A tyrosine on a helix of ribosomal protein S18 acetylase RimI, from Actinomycetes, meets all three heavy-chain loops of the starting antibody Fv.

Target: MSKSPNSGITVSTAEVDAAESVVLLREYFAEMTARYIGRQPTDSEIESSMAEDPSTDLSGDTGRFLVARVNGRPVGCVGLRHYDEHTGELTRMFVVEPSRRQGLGASLLRAAERAAVELGMGAIRLDTRGDLVEARKLYADNGYEEIEPYSDALYADHWFEKRLCGMNSSQASRKIPRTAY

Starting Fv: VH: QVQLVQSGGGVVQPRRSLRLSCAASGFLFLLSLMHWVRQAPGKGLEWVAVIDVAHDEKYYADSVKGRFTVSRDNSKNTLYLQMNSLRAEDTSVYYCAREKPPFGGQQGSSPGFDTWGQGTLVTVSS VL: QPVLTQPPSASGSPGQRVTISCSGSSSESRYSFINWYQQLPGTAPKLLIYSSNRRPSGVPDRFSGSKSGTSASLAISGLQSEDEAVYYCAARERSNTPAVVFGGGTKLTVL

In silico complex, binder last:
């Protein structure tokens, strides 16, 4: 279902230190740092931001890193790590600007939810900033419910959770996929 | 090594001014929130001020608002506190401290002040 | 003021468990995350617990934090003489501001 509707789109596990993964992560940190500082960051600023928030736990039993590709080109990513023993946390959700609004965000979410089930997680949480309106709509449209803050409200404005009881057809069919992110 | 080294304290008379400095190394100074915290002799910690370099926003405790100014020089990785119209109750050890904001927007934590300077004594005495 | 109330003192013998409370005075304290700082005599404060219950690298696991509603607790198990210090809780003054409020501090004496 999620794999086929947009021909050429695939989402698969990737190593965080693979060359394609590093390029995507670098673009993600460049965008997040730019939103924080109000200007384009230098290469040194991007590298420092990545070093202070390493992605090394997005592998093995501690997490997953997933890359979306269109016709073989890497165009987006998402990471999943443990928030606690039974709850995962999404991080590094990113789609390159030219590829946005083509359903890639929803495809990344579905893949992350499958990875969370494989890792034994019963729920996925995330926080977002208010100025990321496209991301908030993506999560709301894909069955995430807004919850009470679980992180510092200075750095986030909205908190979401989806409980994973396995995707059943009745709930999935009520959610008309929307392209966002 | 992540480090904050302070200077600029001393004894001053009331109504005078003093500037404190806090030199940072070993971290991305530009992307940190930098705080001042003070402690009067025999008393507890009192938060004083913060500067967010990314947006040049400054926040102050009511006890110092209008008299103290926090600033930073990113080319020197140095935080400053300009203290004007000093009063006896401003006598304290002044600490600078770093708050590292989570990058990536999905690290749901209140990060706290993970690095502190050694403290600088300011005594306001006639 | 202050939004955060701590007992002024606490004590325990080596090997015992001690808890130090931190109570918020407003309903918004329910949403605040609590950080804890240890201040040894003559030194700068040190971050001990962040986000109410997380330990920075290098802090022993005998230190733990918890929060329920408007109340937070720091627990120290296996009490040692070097734990004799003042312990401060801290939180955002308001949920959407970088301003911080400290509790009054709890002086822990190891008997």
């Amino acid at each position: 279902m999620s794999k086929s509707p947009n021909s050429g789109i695939t989402v698969s596990t990737a190593e965080v230190d693979a060359a394609e993964s590093v390029v995507l992560l670098r673009e993600y940190f460049a965008e997040m740092t730019a939103r924080y500082i109000g200007r384009q960051p230098t290469d040194s600023e991007i590298e420092s931001s990545m070093a202070e928030d390493p992605s090394t736990d997005l592998s093995g039993d501690t997490g997953r890193f997933l890359v979306a590709r269109v016709n073989g080109r890497p165009v987006g990513c998402v990471g999943l790590r443990h928030y606690d023993e039974h709850t995962g946390e999404l991080t590094r959700m990113f789609v390159v600007e030219p590829s946005r609004r083509q359903g890639l965000g929803a495809s990344l979410l579905r893949a992350a939810e499958r990875a969370a089930v494989e890792l034994g997680m019963g729920a996925i949480r995330l926080d977002t900033r208010g100025d990321l309106v496209e991301a908030r709509k993506l999560y709301a449209d894909n069955g995430y419910e807004e919850i009470e803050p679980y992180s510092d409200a200075l750095y986030a404005d909205h908190w979401f959770e989806k409980r994973l009881c396995g995707m059943n057809s009745s709930q999935a069919s009520r959610k008309i996929p929307r392209t966002a992110y | 090594q992540v480090q904050l080294v302070q200077s600029g304290g001393g004894v001053v008379q009331p109504r005078r001014s003093l500037r404190l400095s806090c030199a940072a190394s070993g971290f991305l100074f530009l992307l940190s929130l930098m705080h001042w915290v003070r402690q009067a002799p025999g008393k507890g910690l009192e938060w004083v001020a913060v500067i967010d370099v990314a947006h040049d926003e400054k926040y102050y405790a009511d006890s110092v608002k209008g008299r103290f100014t926090v600033s930073r020089d990113n080319s020197k990785n140095t935080l400053y506190l300009q203290m004007n119209s000093l009063r006896a109750e401003d006598t304290s050890v002044y600490y600078c401290a770093r708050e590292k904001p989570p990058f990536g927007g999905q690290q749901g934590s209140s990060p706290g002040f993970d690095t502190w300077g050694q403290g600088t004594l300011v005594t306001v005495s006639s | 003021q202050p939004v955060l109330t701590q007992p002024p003192s606490a004590s325990g013998s080596p090997g015992q468990r001690v808890t130090i409370s931190c109570s918020g005075s407003s309903s918004e304290s329910r949403y605040s995350f609590i950080n804890w700082y240890q201040q040894l005599p003559g030194t700068a404060p040190k971050l001990l617990i962040y986000s109410s219950n997380r330990r920075p690298s290098g802090v022993p696991d005998r230190f733990s934090g918890s929060k329920s509603g408007t109340s937070a607790s720091l627990a120290i198990s296996g009490l040692q003489s070097e734990d004799e210090a003042v312990y401060y809780c801290a939180a955002r003054e308001r949920s959407n501001t970088p301003a911080v409020v400290f509790g009054g501090g709890t002086k822990l004496t190891v008997l």

Every structure and binding outcome here is computed, and none is measured. Antibody residues are marked heavy or light and numbered sequentially along each chain; unmarked residues, such as that tyrosine, Y36, are the target's. Each round edits the template, the best design so far.

Round 1 makes heavy Q106G in CDR-H3, where glutamine hydrogen-bonds to T91 and, through its backbone, D127. The predicted verdict is an equivalent binder, so the template stays. Glycine only grazes E89, L90 and D127, but gains elsewhere, including heavy V53 against Y36, may compensate.

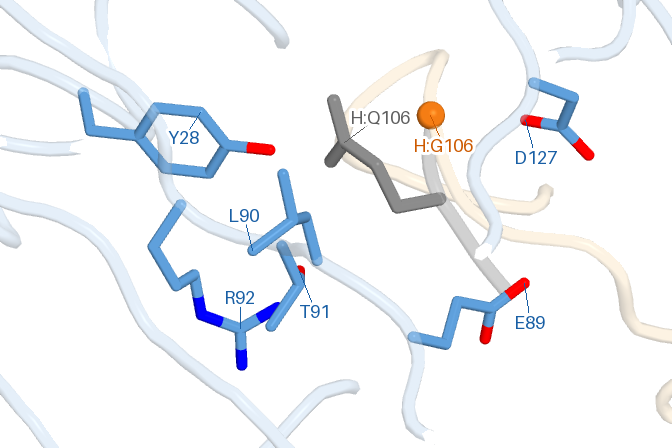
Heavy Q106G, with the old side chain gray, the new residue orange, and target residues including T91 and D127 blue. These views use one predicted model apiece and draw its polar contacts as dashes; only those that persist from model to model count as bonds in the text.

Round 2 makes heavy P101V, replacing a CDR-H3 proline that rests against Y36 and Y155. Predicted binding improves greatly, and this becomes the template. Valine keeps both tyrosines, while heavy F103 gains T33. A small branched side chain may suit these rings while letting the loop settle differently.

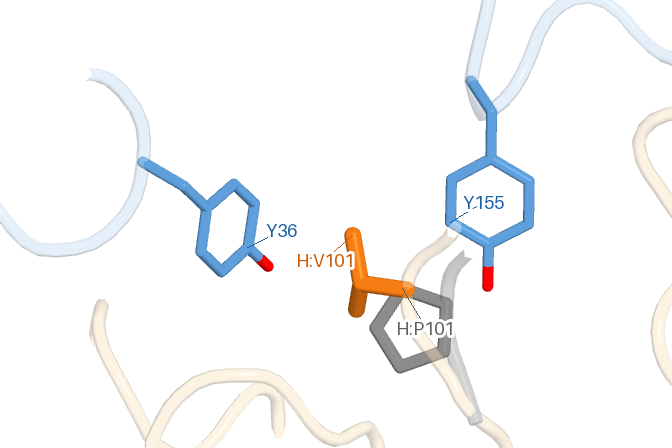
Heavy P101V beside Y36 and Y155.

Round 3 combines heavy F103E+G105L+S109P with light Y31W. In CDR-H3, the phenylalanine contacts F29, M32 and T33, the glycine backbone bonds to D127, and the serine skims S151 and D152; the CDR-L1 tyrosine lacks a stable partner. With these in place, predicted binding falls sharply. Glutamate loses M32 and T33 and approaches D53, while leucine reaches R129. Repulsion from D53 is a plausible cause, though no edit is isolated.

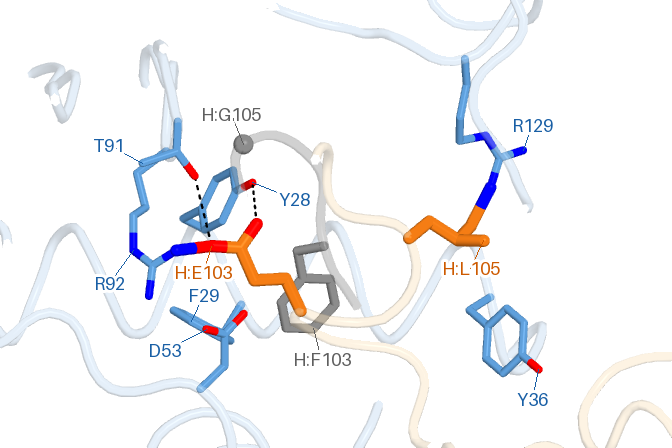
Heavy F103E+G105L near F29, D53 and R129, with the old binder overlaid on the new pose.

Round 4 makes heavy P102L, at a CDR-H3 proline lying against Y155. The variant is predicted to be equivalent and is not kept. The pose shifts and leucine meets D53. New backbone hydrogen bonds from heavy F103 to D53 and R92 may offset lost packing at Y155.

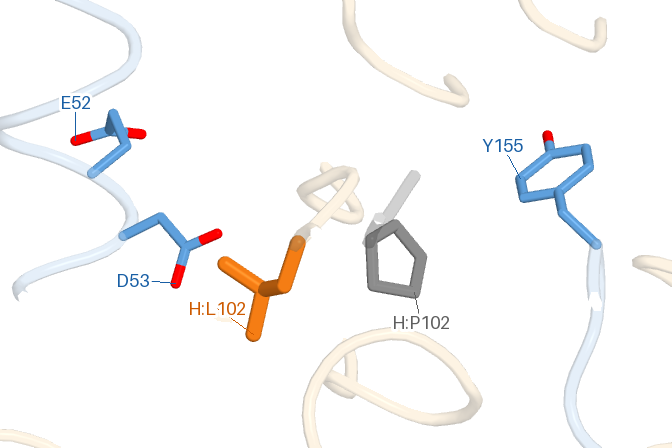
Heavy P102L with E52, D53 and Y155.

Round 5 makes heavy H55R in CDR-H2, where histidine leans on Y36 and hydrogen-bonds to its backbone. Modelled binding worsens. Arginine contacts Y155 instead, suggesting that the longer side chain cannot reproduce the histidine's bond.

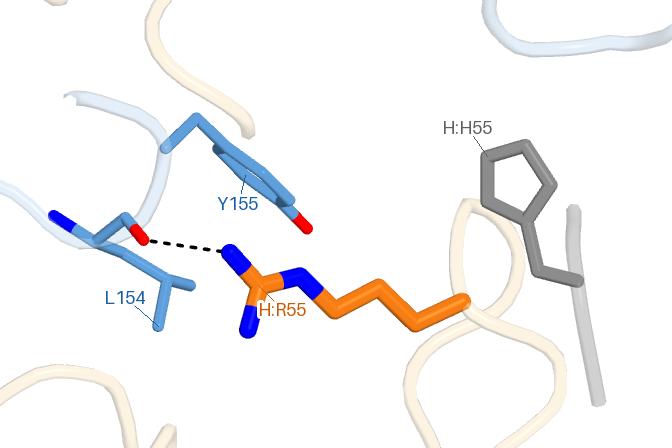
Heavy H55R near L154 and Y155, with the old binder overlaid on the new pose.

Round 6 combines heavy L28E+L30K+V101L with light P98V. In CDR-H1, heavy L28 contacts E45 and heavy L30 brushes it; the valine meets Y36 and Y155, and the CDR-L3 proline meets L154. With these in place, computed binding falls steeply. In a shifted pose, glutamate bonds to S44 and lysine forms a salt bridge with E45, but heavy L101 lacks Y155 and heavy L31 leaves Y36. Lost tyrosine packing may outweigh the polar gains.

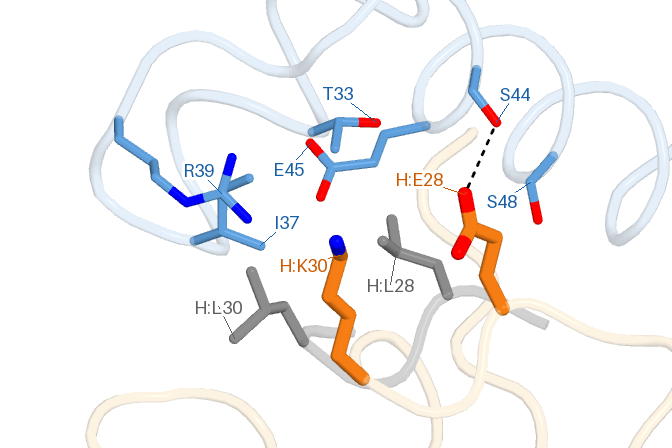
Heavy L28E+L30K near S44, E45 and S48.

Round 7 makes light P98L, at the proline against L154. The predicted verdict is an impaired binder. Leucine still contacts L154, so local contacts do not explain the decline; proline's rigidity may help shape CDR-L3.

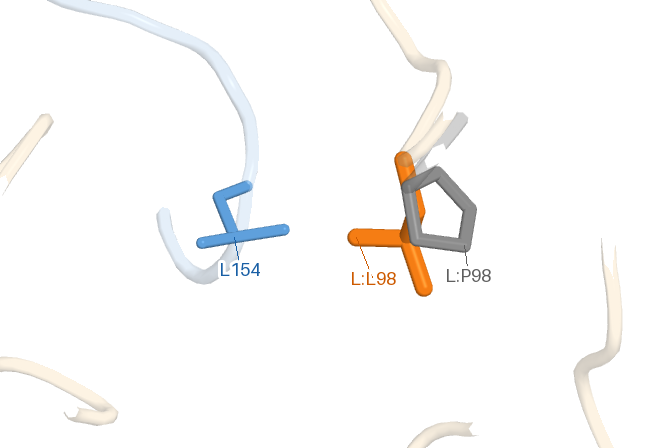
Light P98L beside L154.

Round 8 makes light F33V in CDR-L1, where phenylalanine spans Y150, S151 and D152. Binding is expected to worsen. Valine keeps S151 and D152 but misses Y150, and light R92 loses its salt bridge to D152. The ring's reach probably helps seat this target loop.

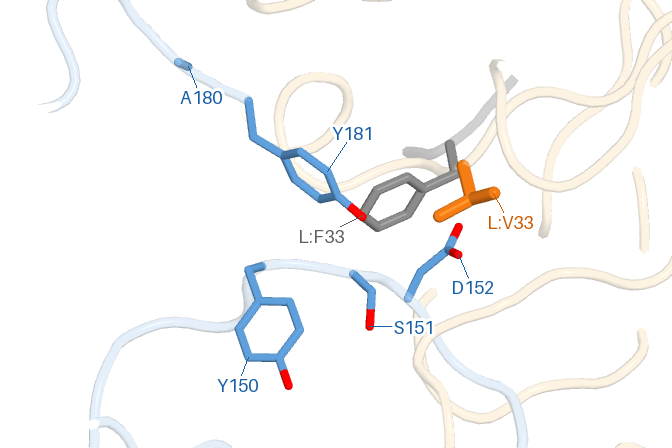
Light F33V with Y150, S151 and D152.

Round 9 makes light S29T, at a CDR-L1 serine with no lasting target contact. With threonine in place, predicted binding falls sharply. It also lacks a partner, while heavy E99 and P111 lose Y155 and light F33 loses Y150. Round 4 tolerates those same losses, so the contacts leave this result unexplained.

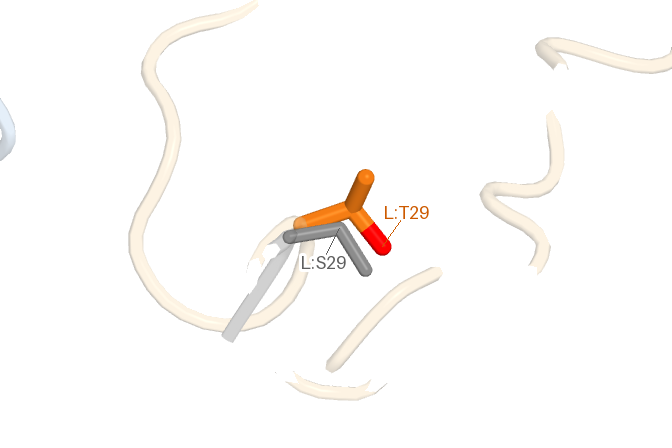
Light S29T, with no target residue near enough to draw.

Round 10 makes heavy F27L+F103L+Q106G+Q107S. Heavy F27 in CDR-H1 grazes E52, heavy F103 contacts F29, M32 and T33, heavy Q106 now bonds to D53, and heavy Q107 skims R81 and E89. The prediction is an improved binder, which becomes the template. Heavy L27 remains peripheral, while heavy L103 fits against M32, T33 and Y36. The glycine backbone bonds to D127, and serine contacts Y83 and Y150 while hydrogen-bonding to E89. Smaller residues may let CDR-H3 approach the target's strands, but no single edit can be credited.

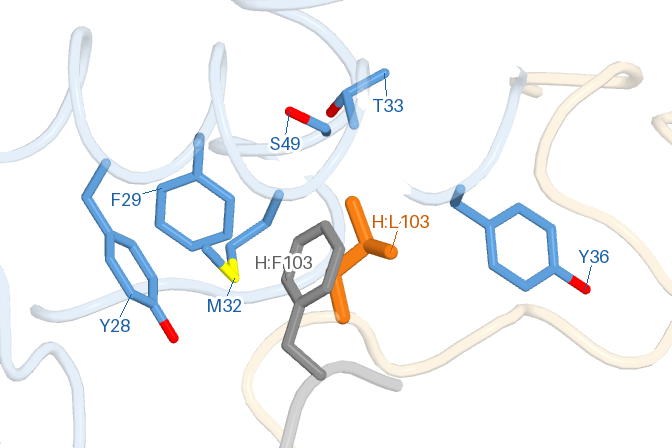
Heavy F103L among F29, M32, T33 and Y36.

Round 11 makes heavy H55R on this template, whose histidine still contacts Y36 and bonds to its backbone. Predicted binding worsens. Arginine stays against Y36 but loses the bond and approaches the positive R129. The missing bond, shared with round 5, is the likelier common cause.

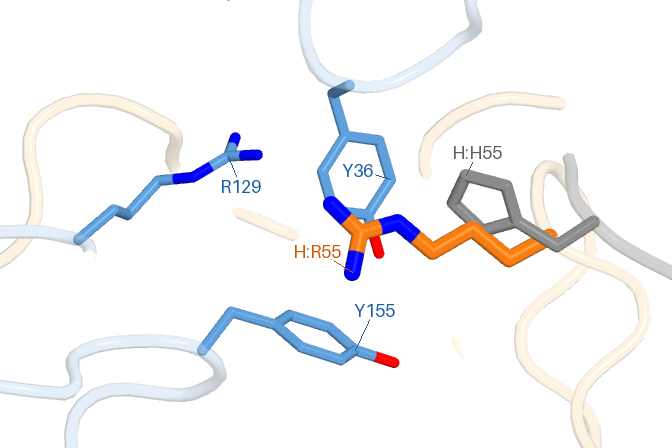
Heavy H55R with Y36, R129 and Y155.

Round 12 makes heavy L31A+L103V+G105N+G106Q. Both leucines contact Y36, heavy L103 also meets M32 and T33, and the glycines lie by D127, heavy G106 bonding to it. With these in place, modelled binding stays level, and the template stands. Valine preserves the helix contacts, while the other new residues touch the target only lightly. Heavy K100 against E52 and heavy P111 against Y155 may balance the losses.

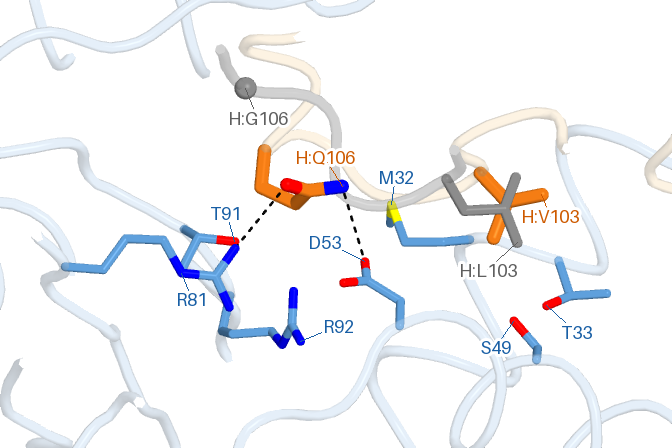
Heavy L103V+G106Q near M32, T33, T91 and R92.

Round 13 combines heavy L28I+H55R with light R30A+F33S. The leucine lies along E45, S48 and S49, the histidine holds Y36, the CDR-L1 arginine has no stable partner, and the phenylalanine covers Y150 to D152. The computed verdict is an impaired binder. The pose moves: isoleucine meets S48 and E52, heavy R55 nears R129, and serine bonds to D152 but misses Y150. This agrees with the single edits at heavy 55 and light 33, though their shares here are unknown.

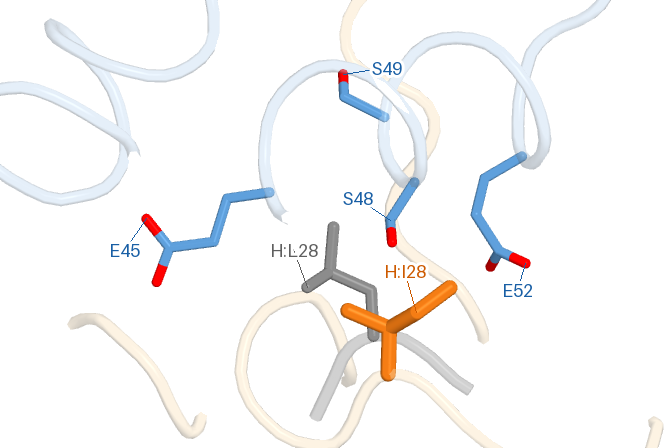
Heavy L28I with E45, S48, S49 and E52.

Round 14 combines heavy H55P+G104N+S109Q with light R92S. The histidine bonds to Y36 and the glycine backbone to D53, the serine brushes the loop around D152, and the CDR-L3 arginine forms a salt bridge with D152. Predicted binding worsens greatly. Asparagine hydrogen-bonds to Y28, D53 and R92, but heavy P55 and light S92 lose steady contact. Giving up those anchors probably costs more than the new bonds return.

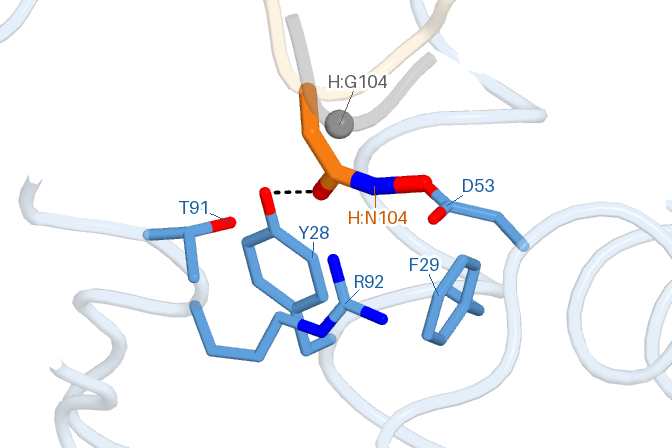
Heavy G104N with Y28, D53 and R92.

The best design comes from round 10 and carries heavy F27L+P101V+F103L+Q106G+Q107S. It is predicted to bind far better than the start, with a confidently modelled interface.

Final Fv: VH: QVQLVQSGGGVVQPRRSLRLSCAASGLLFLLSLMHWVRQAPGKGLEWVAVIDVAHDEKYYADSVKGRFTVSRDNSKNTLYLQMNSLRAEDTSVYYCAREKVPLGGGSGSSPGFDTWGQGTLVTVSS VL: QPVLTQPPSASGSPGQRVTISCSGSSSESRYSFINWYQQLPGTAPKLLIYSSNRRPSGVPDRFSGSKSGTSASLAISGLQSEDEAVYYCAARERSNTPAVVFGGGTKLTVL

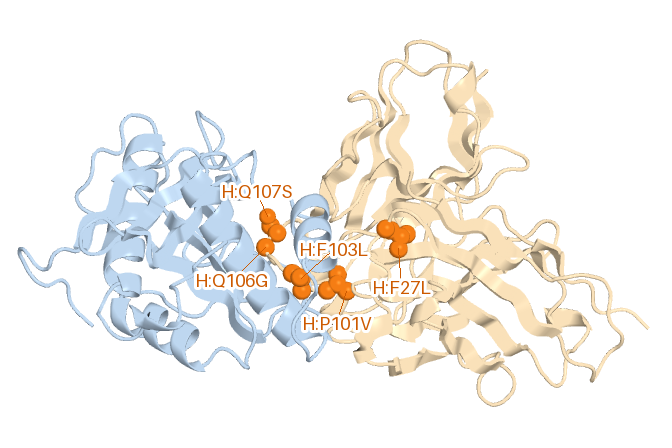
The final complex, with the target pale blue, the binder pale orange, and side chains changed from the start as orange spheres.

The predictions favor compact hydrophobic residues around Y36 and Y155: above all valine at heavy 101, the only isolated gain, with leucine or possibly valine at heavy 103 against M32 and T33. Histidine at heavy 55 supplies the hydrogen bond to the Y36 backbone, and leucine at heavy 28 lines the helix at E45. Serine at heavy 107 appears to suit E89, while heavy 106 tolerates glycine or glutamine. Along the loop from Y150 to L154, the models favor an aromatic ring at light 33, arginine at light 92 and proline at light 98.

They disfavor arginine at heavy 55, valine at light 33, leucine at light 98 and even threonine at light 29, outside the contact surface. Less certainly, since the evidence comes from combined edits, they argue against an acid at heavy 103 near D53 and against trading tyrosine packing for new polar bonds.